# Substitutions in a minibinder against NuoE

The target is the NADH-quinone oxidoreductase subunit NuoE of Candidatus Legionella polyplacis, or possibly one domain of it: MIKTLNQLVDSNKLKEIDDWILKYPVYGKKSSVTRILMILQEIYGYLNNELIVAVADYLGISYISVYEVAKFYSMFFLSHVGKYVINICTGLPCCLLKADDIVEYIKNKLGISLNETTKDGKFTLKEVSCLAFCINAPIIKINKNLYKNITFDEVDFILKKYL

The starting binder is an 82-residue miniprotein: SKYAGMSDEELKEFFKEIFENISYMEDEEEFKEALREIMKEFKENKSEFSEEVREYVLLGFNILVGMVMSEELAELYAEVAN

Predicted starting complex, target first:
């Protein structure tokens, strides 16, 4: 049996979800999906199939409608991620060459490719676009910590904080 | 216009990169300001986009609006969607 949403979250979180659904009907069900997925990912770390089905059933919408939201933005993790998620911002034209060098440096240092997790389970490496911040490239974000204008030496220093 | 000569796929990629950047903003006011600006930009140039691009971009906006508690942005989304 696939668990229902009220079996997957405690009563306080379910009330928060219900309050969101009822308070802002102008957002529609798609916006409610977004908020529910954010809450579930904070609790569970990533969004497995059981969670997506539970949201769909709770809202009375199709699985595909929920999956579409979860797939749209890279902030939603559809598979297990490491303790630290390294997001490397690669801006479009003015930042690509420098950001690509940083991406390759981090790949080699950690021994992983993009969307892979290190064997010790510590790091997952992801690539994201960052048009609004290209002046500050290269940029990386490790969980909640943002690092701007980084060099190879700064990458080494930053990663030592998490090793 | 700055959108002239872009294919539908190029337009989707352009907006997707902006959307991803906004989705990672931790500061709520920075998030709201960025979302407001790009929704207004889209509204002003809406006639330059195909139906396929409009549907894609409106989905991206709707999801971002769902990440914040803002009646102002919900109302702006409704204006942009119409």
């Amino acid at each position: 049996m696939i668990k229902t949403l009220n079996q997957l979250v405690d009563s306080n979180k379910l009330k928060e979800i219900d309050d969101w659904i009822l308070k802002y009907p102008v957002y529609g069900k798609k916006s409610s999906v977004t908020r529910i997925l954010m809450i579930l990912q904070e609790i569970y770390g990533y969004l497995n199939n059981e969670l997506i089905v539970a949201v769909a059933d709770y809202l009375g919408i199709s699985y595909i409608s929920v999956y579409e939201v979860a797939k749209f933005y890279s902030m939603f993790f559809l598979s297990h991620v490491g303790k630290y998620v390294i997001n490397i911002c690669t801006g479009l034209p003015c930042c690509l060459l420098k950001a690509d060098d940083i991406v390759e440096y981090i790949k080699n240092k950690l021994g992983i490719s993009l969307n892979e997790t290190t064997k010790d389970g510590k790091f997952t490496l992801k690539e994201v676009s960052c048009l609004a911040f290209c002046i500050n490239a290269p940029i990386i974000k490790i969980n909640k910590n943002l690092y701007k204008n980084i060099t190879f030496d700064e990458v080494d220093f930053i990663l030592k904080k998490y090793l | 216009s700055k959108y002239a000569g872009m294919s539908d796929e190029e337009l989707k990629e352009f907006f997707k990169e902006i959307f991803e950047n906004i989705s990672y903003m931790e500061d709520e006011e920075e998030f709201k300001e960025a979302l407001r600006e790009i929704m207004k930009e889209f509204k002003e140039n809406k006639s330059e986009f195909s139906e396929e691009v409009r549907e894609y971009v409106l989905l991206g906006f709707n999801i971002l609006v769902g990440m914040v508690m803002s009646e102002e942005l919900a109302e702006l989304y409704a204006e942009v969607a119409n």

The site centers on the target's Phe72, Tyr73, Ser74 and Met75, where binder helices 1 and 3 converge. Helix 1 continues toward the target's Cys130 and Leu131. Helix 3 crosses the target's Ser31 and Thr34, and the following loop meets the target's Trp20 and Tyr24.

Every structure and outcome here is a computer prediction of the interface, with no experiment behind it. Substitutions are always in the binder, and each candidate is built from, and compared with, the best design so far.

## Tryptophan at 24

The first candidate has tryptophan in place of Tyr24, which hydrogen-bonds to the target's Ser74 and rests against its Met75. The substitution is predicted to be harmless, without being a gain, so the starting design stays. The larger ring keeps both partners and reaches the target's Asn87, Val128, Leu131 and Lys141, but the extra surface apparently buys nothing.

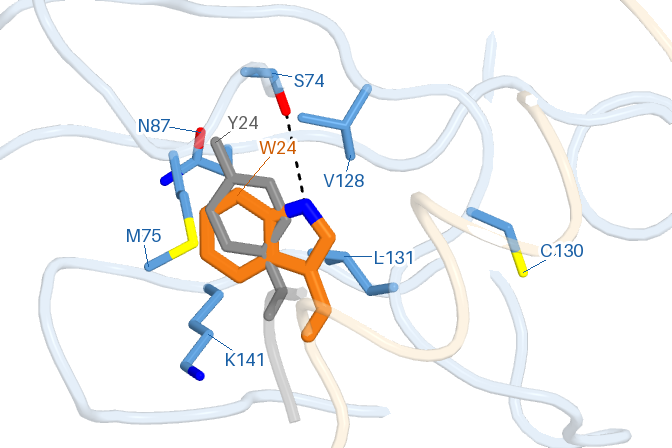
Tryptophan (orange) in place of binder Tyr24 (gray), with target residues including Ser74, Met75 and Lys141 in blue. Each close-up shows one of several predicted models, with close polar atoms joined by dashes; the text follows the consensus of the predictions, so the two can differ.

## Glutamine at 19, tryptophan at 24

Here tryptophan in place of Tyr24 comes with glutamine in place of Phe19, whose ring lies against the target's Phe72 and Tyr73. The pair is expected to enhance affinity and becomes the best design so far. Gln19 touches only the target's Tyr73, which binder Lys16 now also reaches. Since tryptophan alone is neutral, glutamine probably makes the difference, perhaps by relieving crowding beside the target's rings.

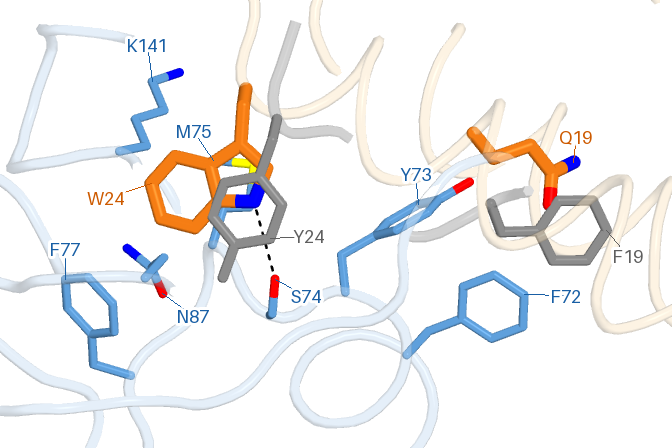
Gln19 and Trp24 in place of phenylalanine and tyrosine, near the target's Phe72, Tyr73, Ser74 and Lys141.

## Phenylalanine at 19, aspartate at 70, serine at 78

Phenylalanine goes in place of Gln19, a neighbor of the target's Tyr73; aspartate in place of Ser70, which grazes the target's Tyr24; and serine in place of Ala78, which has no stable partner. Together they are predicted to be harmful. Phe19 regains the target's Phe72 while binder Lys16 loses the target's Tyr73. The other new residues make no lasting contact, so suspicion falls mainly on the phenylalanine.

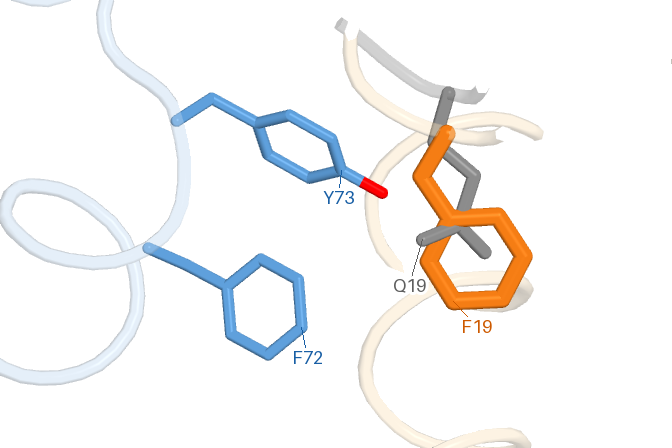
Phenylalanine in place of Gln19, beside the target's Phe72 and Tyr73.

## Glutamate at 64, threonine at 69

This candidate puts glutamate in place of Leu64, which leans on the target's Tyr73, and threonine in place of Met69, which lies against the target's Trp20, Lys23 and Tyr24. It is expected to reduce affinity sharply, and no reliable binding arrangement emerges. Both substitutions bring polar groups to aromatic surfaces, and burying a charge at 64 could be especially costly.

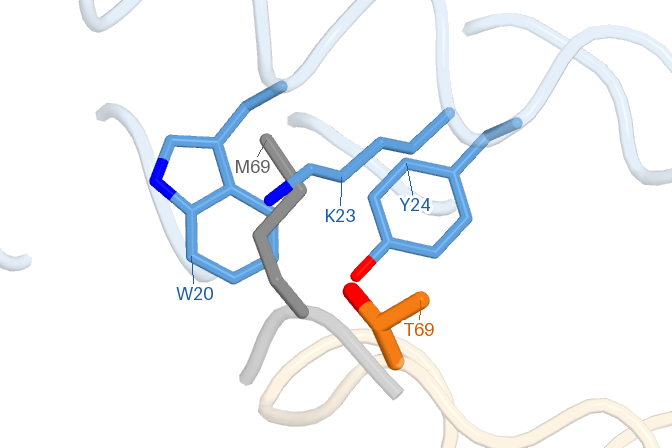
Threonine in place of Met69, with the target's Trp20, Lys23 and Tyr24.

## Aspartate at 17, arginine at 66, glutamine at 74

Next come aspartate in place of Glu17, arginine in place of Gly66 and glutamine in place of Ala74. The old residues respectively touch the target's Leu131, skim its Trp20, Ser31, Thr34 and Arg35, and meet its Tyr27. The combination is predicted to be very harmful. Asp17 hydrogen-bonds to the target's Ser129, Arg66 lies against its Tyr24, Tyr27 and Ser31, and Gln74 only brushes the tyrosines. Binder Ile63 loses a backbone hydrogen bond to the target's Thr34, suggesting that added bulk displaces helix 3.

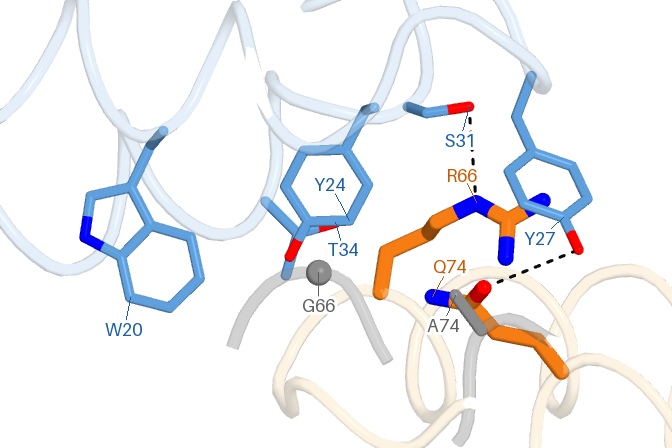
Arg66 and Gln74 in place of glycine and alanine, near the target's Tyr24, Tyr27 and Ser31.

## Phenylalanine at 19, tyrosine at 24, alanine at 66

With phenylalanine in place of Gln19 and tyrosine in place of Trp24, the starting residues return beside the target's Tyr73 and Ser74. Alanine in place of Gly66 adds a methyl near the target's Ser31 and Thr34. This is expected to reduce affinity. Ala66 presses on both neighbors, and binder Ile63 again loses its bond to the target's Thr34. Crowding at 66, the return of Phe19, or both could be responsible.

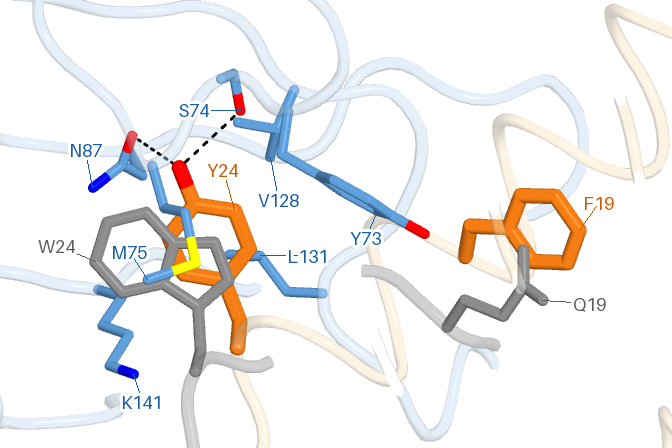
Tyr24 and Phe19 in place of tryptophan and glutamine, with the target's Tyr73, Ser74 and Lys141.

## Valine at 18, serine at 67, leucine at 69

Valine stands in place of Ile18, next to the target's Leu131, and leucine in place of Met69, by its Trp20, Lys23 and Tyr24. Serine goes in place of Met67, which reaches among the target's Thr34, Met38, Tyr73, Met75 and Phe76. The set is predicted to be harmful. Val18 keeps its partner, Leu69 loses the target's Trp20, and Ser67 retains only the target's Thr34, adding a backbone bond to its Arg35. Emptying methionine's hydrophobic pocket is the likeliest cost.

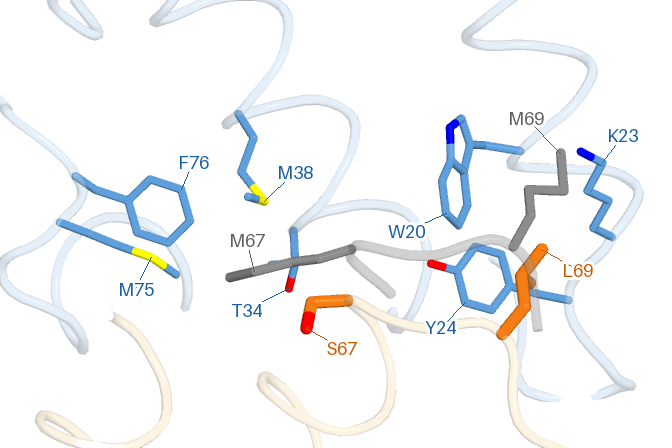
Ser67 and Leu69 in place of methionines, with the target's Trp20, Thr34, Met38, Met75 and Phe76.

## Phenylalanine at 24, tryptophan at 56, isoleucine at 69

This candidate has phenylalanine in place of Trp24, tryptophan in place of Tyr56 and isoleucine in place of Met69. The old residues meet, respectively, the target's Ser74, Met75, Asn87 and Lys141; its Phe72; and its Trp20, Lys23 and Tyr24. Predicted affinity hardly moves, and none is kept. Hydrophobic contacts largely survive, while Phe24 cannot hydrogen-bond to the target's Ser74, so that bond looks dispensable.

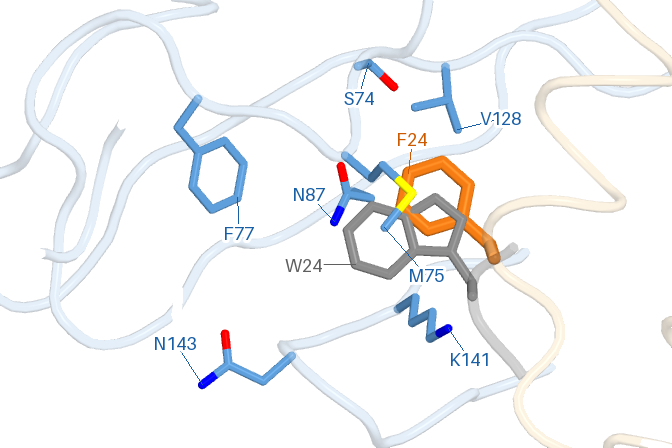
Phenylalanine in place of Trp24, near the target's Ser74, Met75, Asn87 and Lys141.

## Arginine at 16, valine at 63

Arginine goes in place of Lys16, which hydrogen-bonds to the backbone of the target's Phe72, and valine in place of Ile63, nestled among the target's Thr34, Val69, Phe72 and Tyr73. A large drop in affinity is expected. Arg16 reproduces lysine's contacts, but Val63 no longer reaches the target's Phe72, and binder Glu20 loses its bond to the backbone of the target's Ser74. Valine may underfill the pocket, though arginine could also disturb helix 1.

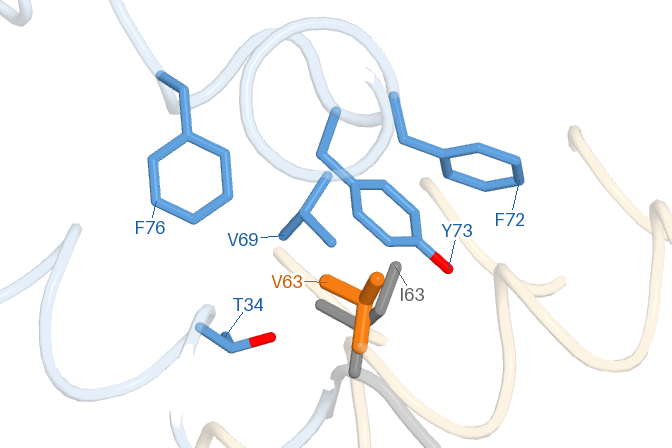
Valine in place of Ile63, among the target's Thr34, Val69, Phe72 and Tyr73.

## Isoleucine at 56 and 59

Isoleucine is tried in place of both Tyr56 and Leu59. Each touches the target's Phe72, and the leucine also meets its Lys30 and Glu68. The pair is predicted to be severely harmful, leaving no trustworthy model of the complex. Losing the ring at 56 may matter, as may branching close to the helix backbone.

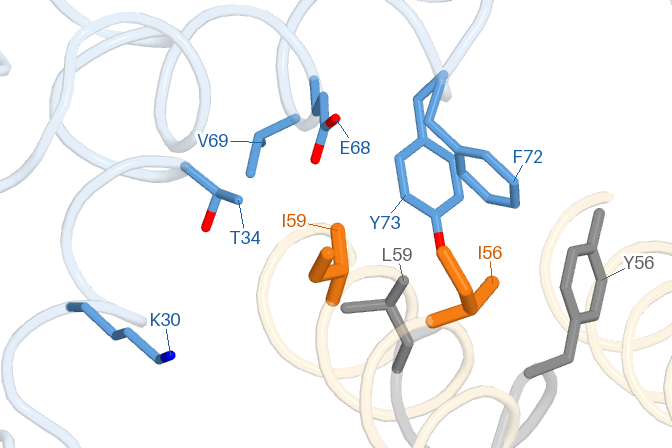
Isoleucines in place of Tyr56 and Leu59, near the target's Lys30, Glu68 and Phe72.

## Arginine at 18, lysine at 20

Here arginine is in place of Ile18, beside the target's Leu131, and lysine in place of Glu20, which rests on the target's Tyr73 and hydrogen-bonds to its Ser74. The two are expected to reduce affinity. Arg18 finds no stable partner, and Lys20 bonds to the target's Ser129 instead. Binder Met67 also loses the target's Thr34 and Tyr73, so the new positive charges may unsettle the wider interface.

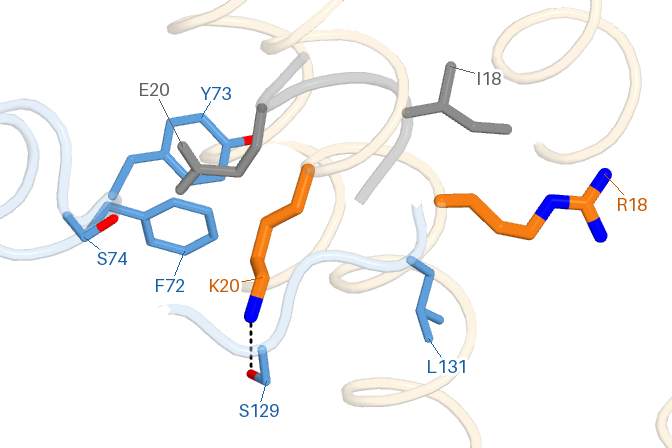
Lys20 and Arg18 in place of glutamate and isoleucine, with the target's Ser74, Ser129 and Leu131.

## Tyrosine at 19, threonine at 24

Tyrosine in place of Gln19, against the target's Tyr73, accompanies threonine in place of Trp24, against its Ser74, Met75, Asn87 and Lys141. The prediction is that they are very harmful, with no dependable binding geometry. Another ring at 19 fits the pattern seen with phenylalanine, although threonine's share is unknown.

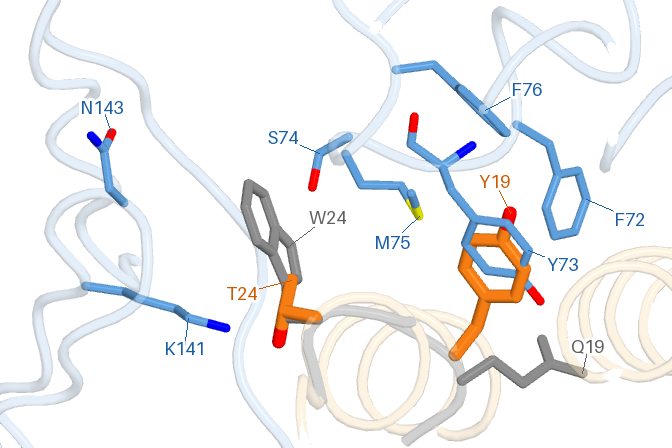
Thr24 and Tyr19 in place of tryptophan and glutamine, laid onto the earlier design's pose near the target's Tyr73, Ser74 and Lys141.

## Isoleucine at 69

Isoleucine in place of Met69, beside the target's Trp20, Lys23 and Tyr24, is now tested alone. It is predicted to be harmless but no improvement, so methionine stays. Ile69 still covers the target's Trp20 and Lys23, suggesting that this loop position accepts more than one hydrophobic shape.

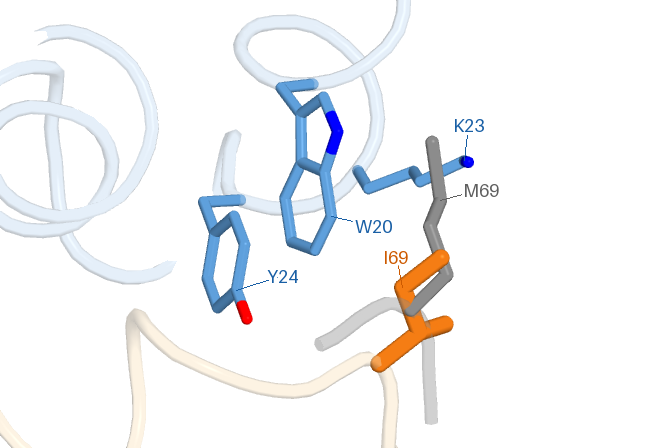
Isoleucine in place of Met69, with the target's Trp20, Lys23 and Tyr24.

## Leucine at 16, histidine at 20, glutamate at 64

This candidate has leucine in place of Lys16, histidine in place of Glu20 and glutamate in place of Leu64. All the old residues touch the target's Tyr73, and the first two hydrogen-bond to its Phe72 and Ser74, respectively. Affinity is expected to fall steeply, and the binder cannot be placed with confidence. Leucine cannot make lysine's hydrogen bond, and Glu64 is again suspect, but the effects cannot be separated.

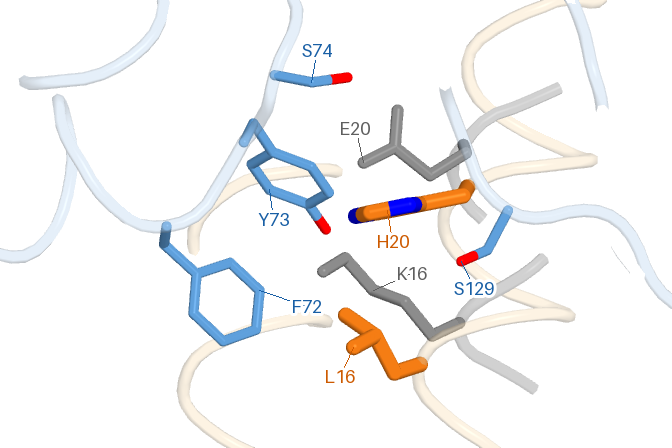
His20 and Leu16 in place of glutamate and lysine, near the target's Phe72, Tyr73 and Ser74.

## Glutamate at 25, serine at 62, histidine at 64

Glutamate goes in place of Met25, currently without a stable partner; serine in place of Asn62, which hydrogen-bonds to the target's Ser31; and histidine in place of Leu64, on the target's Tyr73. The trio is predicted to be strongly harmful. Glu25 stays unengaged, Ser62 makes a backbone bond to the target's Ser31, and His64 hydrogen-bonds to its Tyr73. Binder Met67, however, loses the target's Thr34 and Phe76. A polar residue at 64 may seat helix 3 poorly.

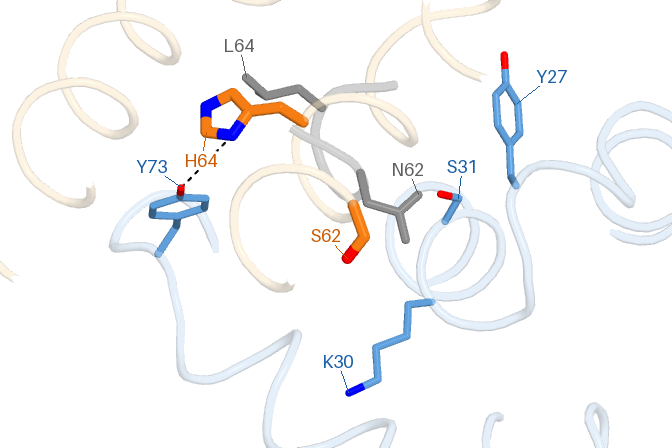
Ser62 and His64 in place of asparagine and leucine, with the target's Ser31 and Tyr73.

## Alanine at 21

Alanine is put in place of Asn21, which touches the target's Leu131. The substitution is expected to enhance affinity, making this the best design so far. Ala21 sits against the target's Cys130. Plausibly, a small, helix-favoring methyl suits this nonpolar spot better than an amide that must shed water.

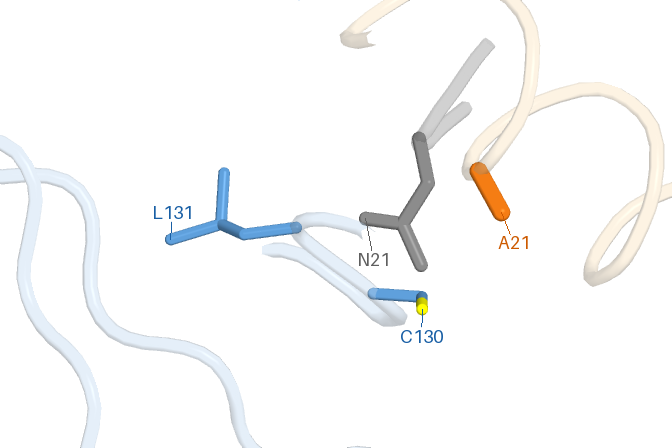
Alanine in place of Asn21, beside the target's Cys130 and Leu131.

## Leucine at 20, lysine at 26

Leucine in place of Glu20, the hydrogen-bond partner of the target's Ser74, joins lysine in place of Glu26, which forms a salt bridge with the target's Lys141. They are predicted to be harmless, with no gain, and are not kept. Leu20 only skims the target, while Lys26 bonds to its Asn145. New hydrogen bonding from binder Gln19 to the target's Tyr73, and contacts from binder Trp24 to its Phe133 and Leu146, may offset the losses.

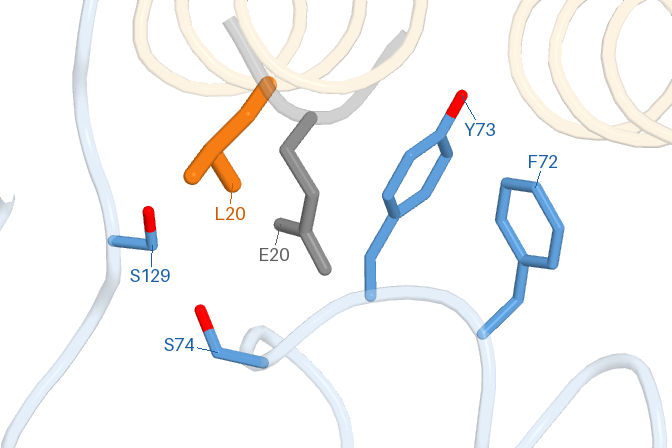
Leucine in place of Glu20, near the target's Tyr73, Ser74 and Ser129.

## Valine at 24, proline at 59, leucine at 63

Valine goes in place of Trp24, which spreads from the target's Ser74 and Met75 to its Lys141. Proline is in place of Leu59, against the target's Lys30, Glu68 and Phe72, and leucine in place of Ile63, among its Thr34, Val69, Phe72 and Tyr73. The combination is expected to enhance affinity and is carried forward. Val24 has only a backbone bond to the target's Lys141, and Pro59 has no lasting contact. Leu63 keeps isoleucine's partners and adds the target's Lys30, while binder Met67 gains a backbone bond to the target's Thr34. Helix 3 may sit more snugly, but no single substitution can be credited.

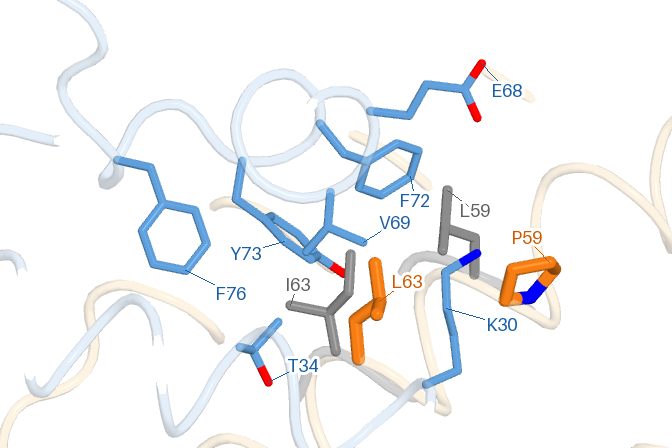
Leu63 and Pro59 in place of isoleucine and leucine, with the target's Lys30, Thr34, Val69, Phe72 and Tyr73.

## The resulting design

That last candidate is the best overall: SKYAGMSDEELKEFFKEIQEAISVMEDEEEFKEALREIMKEFKENKSEFSEEVREYVLPGFNLLVGMVMSEELAELYAEVAN

It differs from the start at Gln19, Ala21, Val24, Pro59 and Leu63. Its interface is modelled with confidence, and its predicted affinity is far higher.

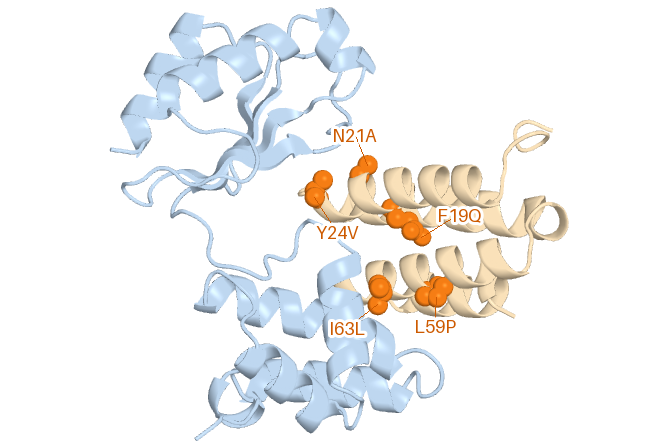
The final complex, target pale blue and binder pale orange, with side chains that differ from the start as orange spheres.

## What this target wants

The predictions favor a hydrophobic core on binder helix 3: leucine at 63 among the target's Thr34, Val69, Phe72 and Tyr73, leucine at 64 against its Tyr73, and methionine at 67 reaching its Met38, Met75 and Phe76. They also favor keeping a ring at binder position 56, glycine at 66, and methionine or isoleucine at 69, near the target's Trp20.

On helix 1, they favor glutamine at 19 and alanine at 21, with lysine retained at 16. Binder Glu20 and Glu26 supply polar contacts to the target's Ser74 and Lys141, though these appear replaceable. Position 24 accepts aromatic rings but, in the final design, needs only valine.

Candidates fare worse in the predictions when they carry a ring at 19, a polar residue at 64, added bulk at 66, or a shorter side chain at 63 or 67. These warnings come largely from combined substitutions, so they are less certain than the predicted gains at 19 and 21.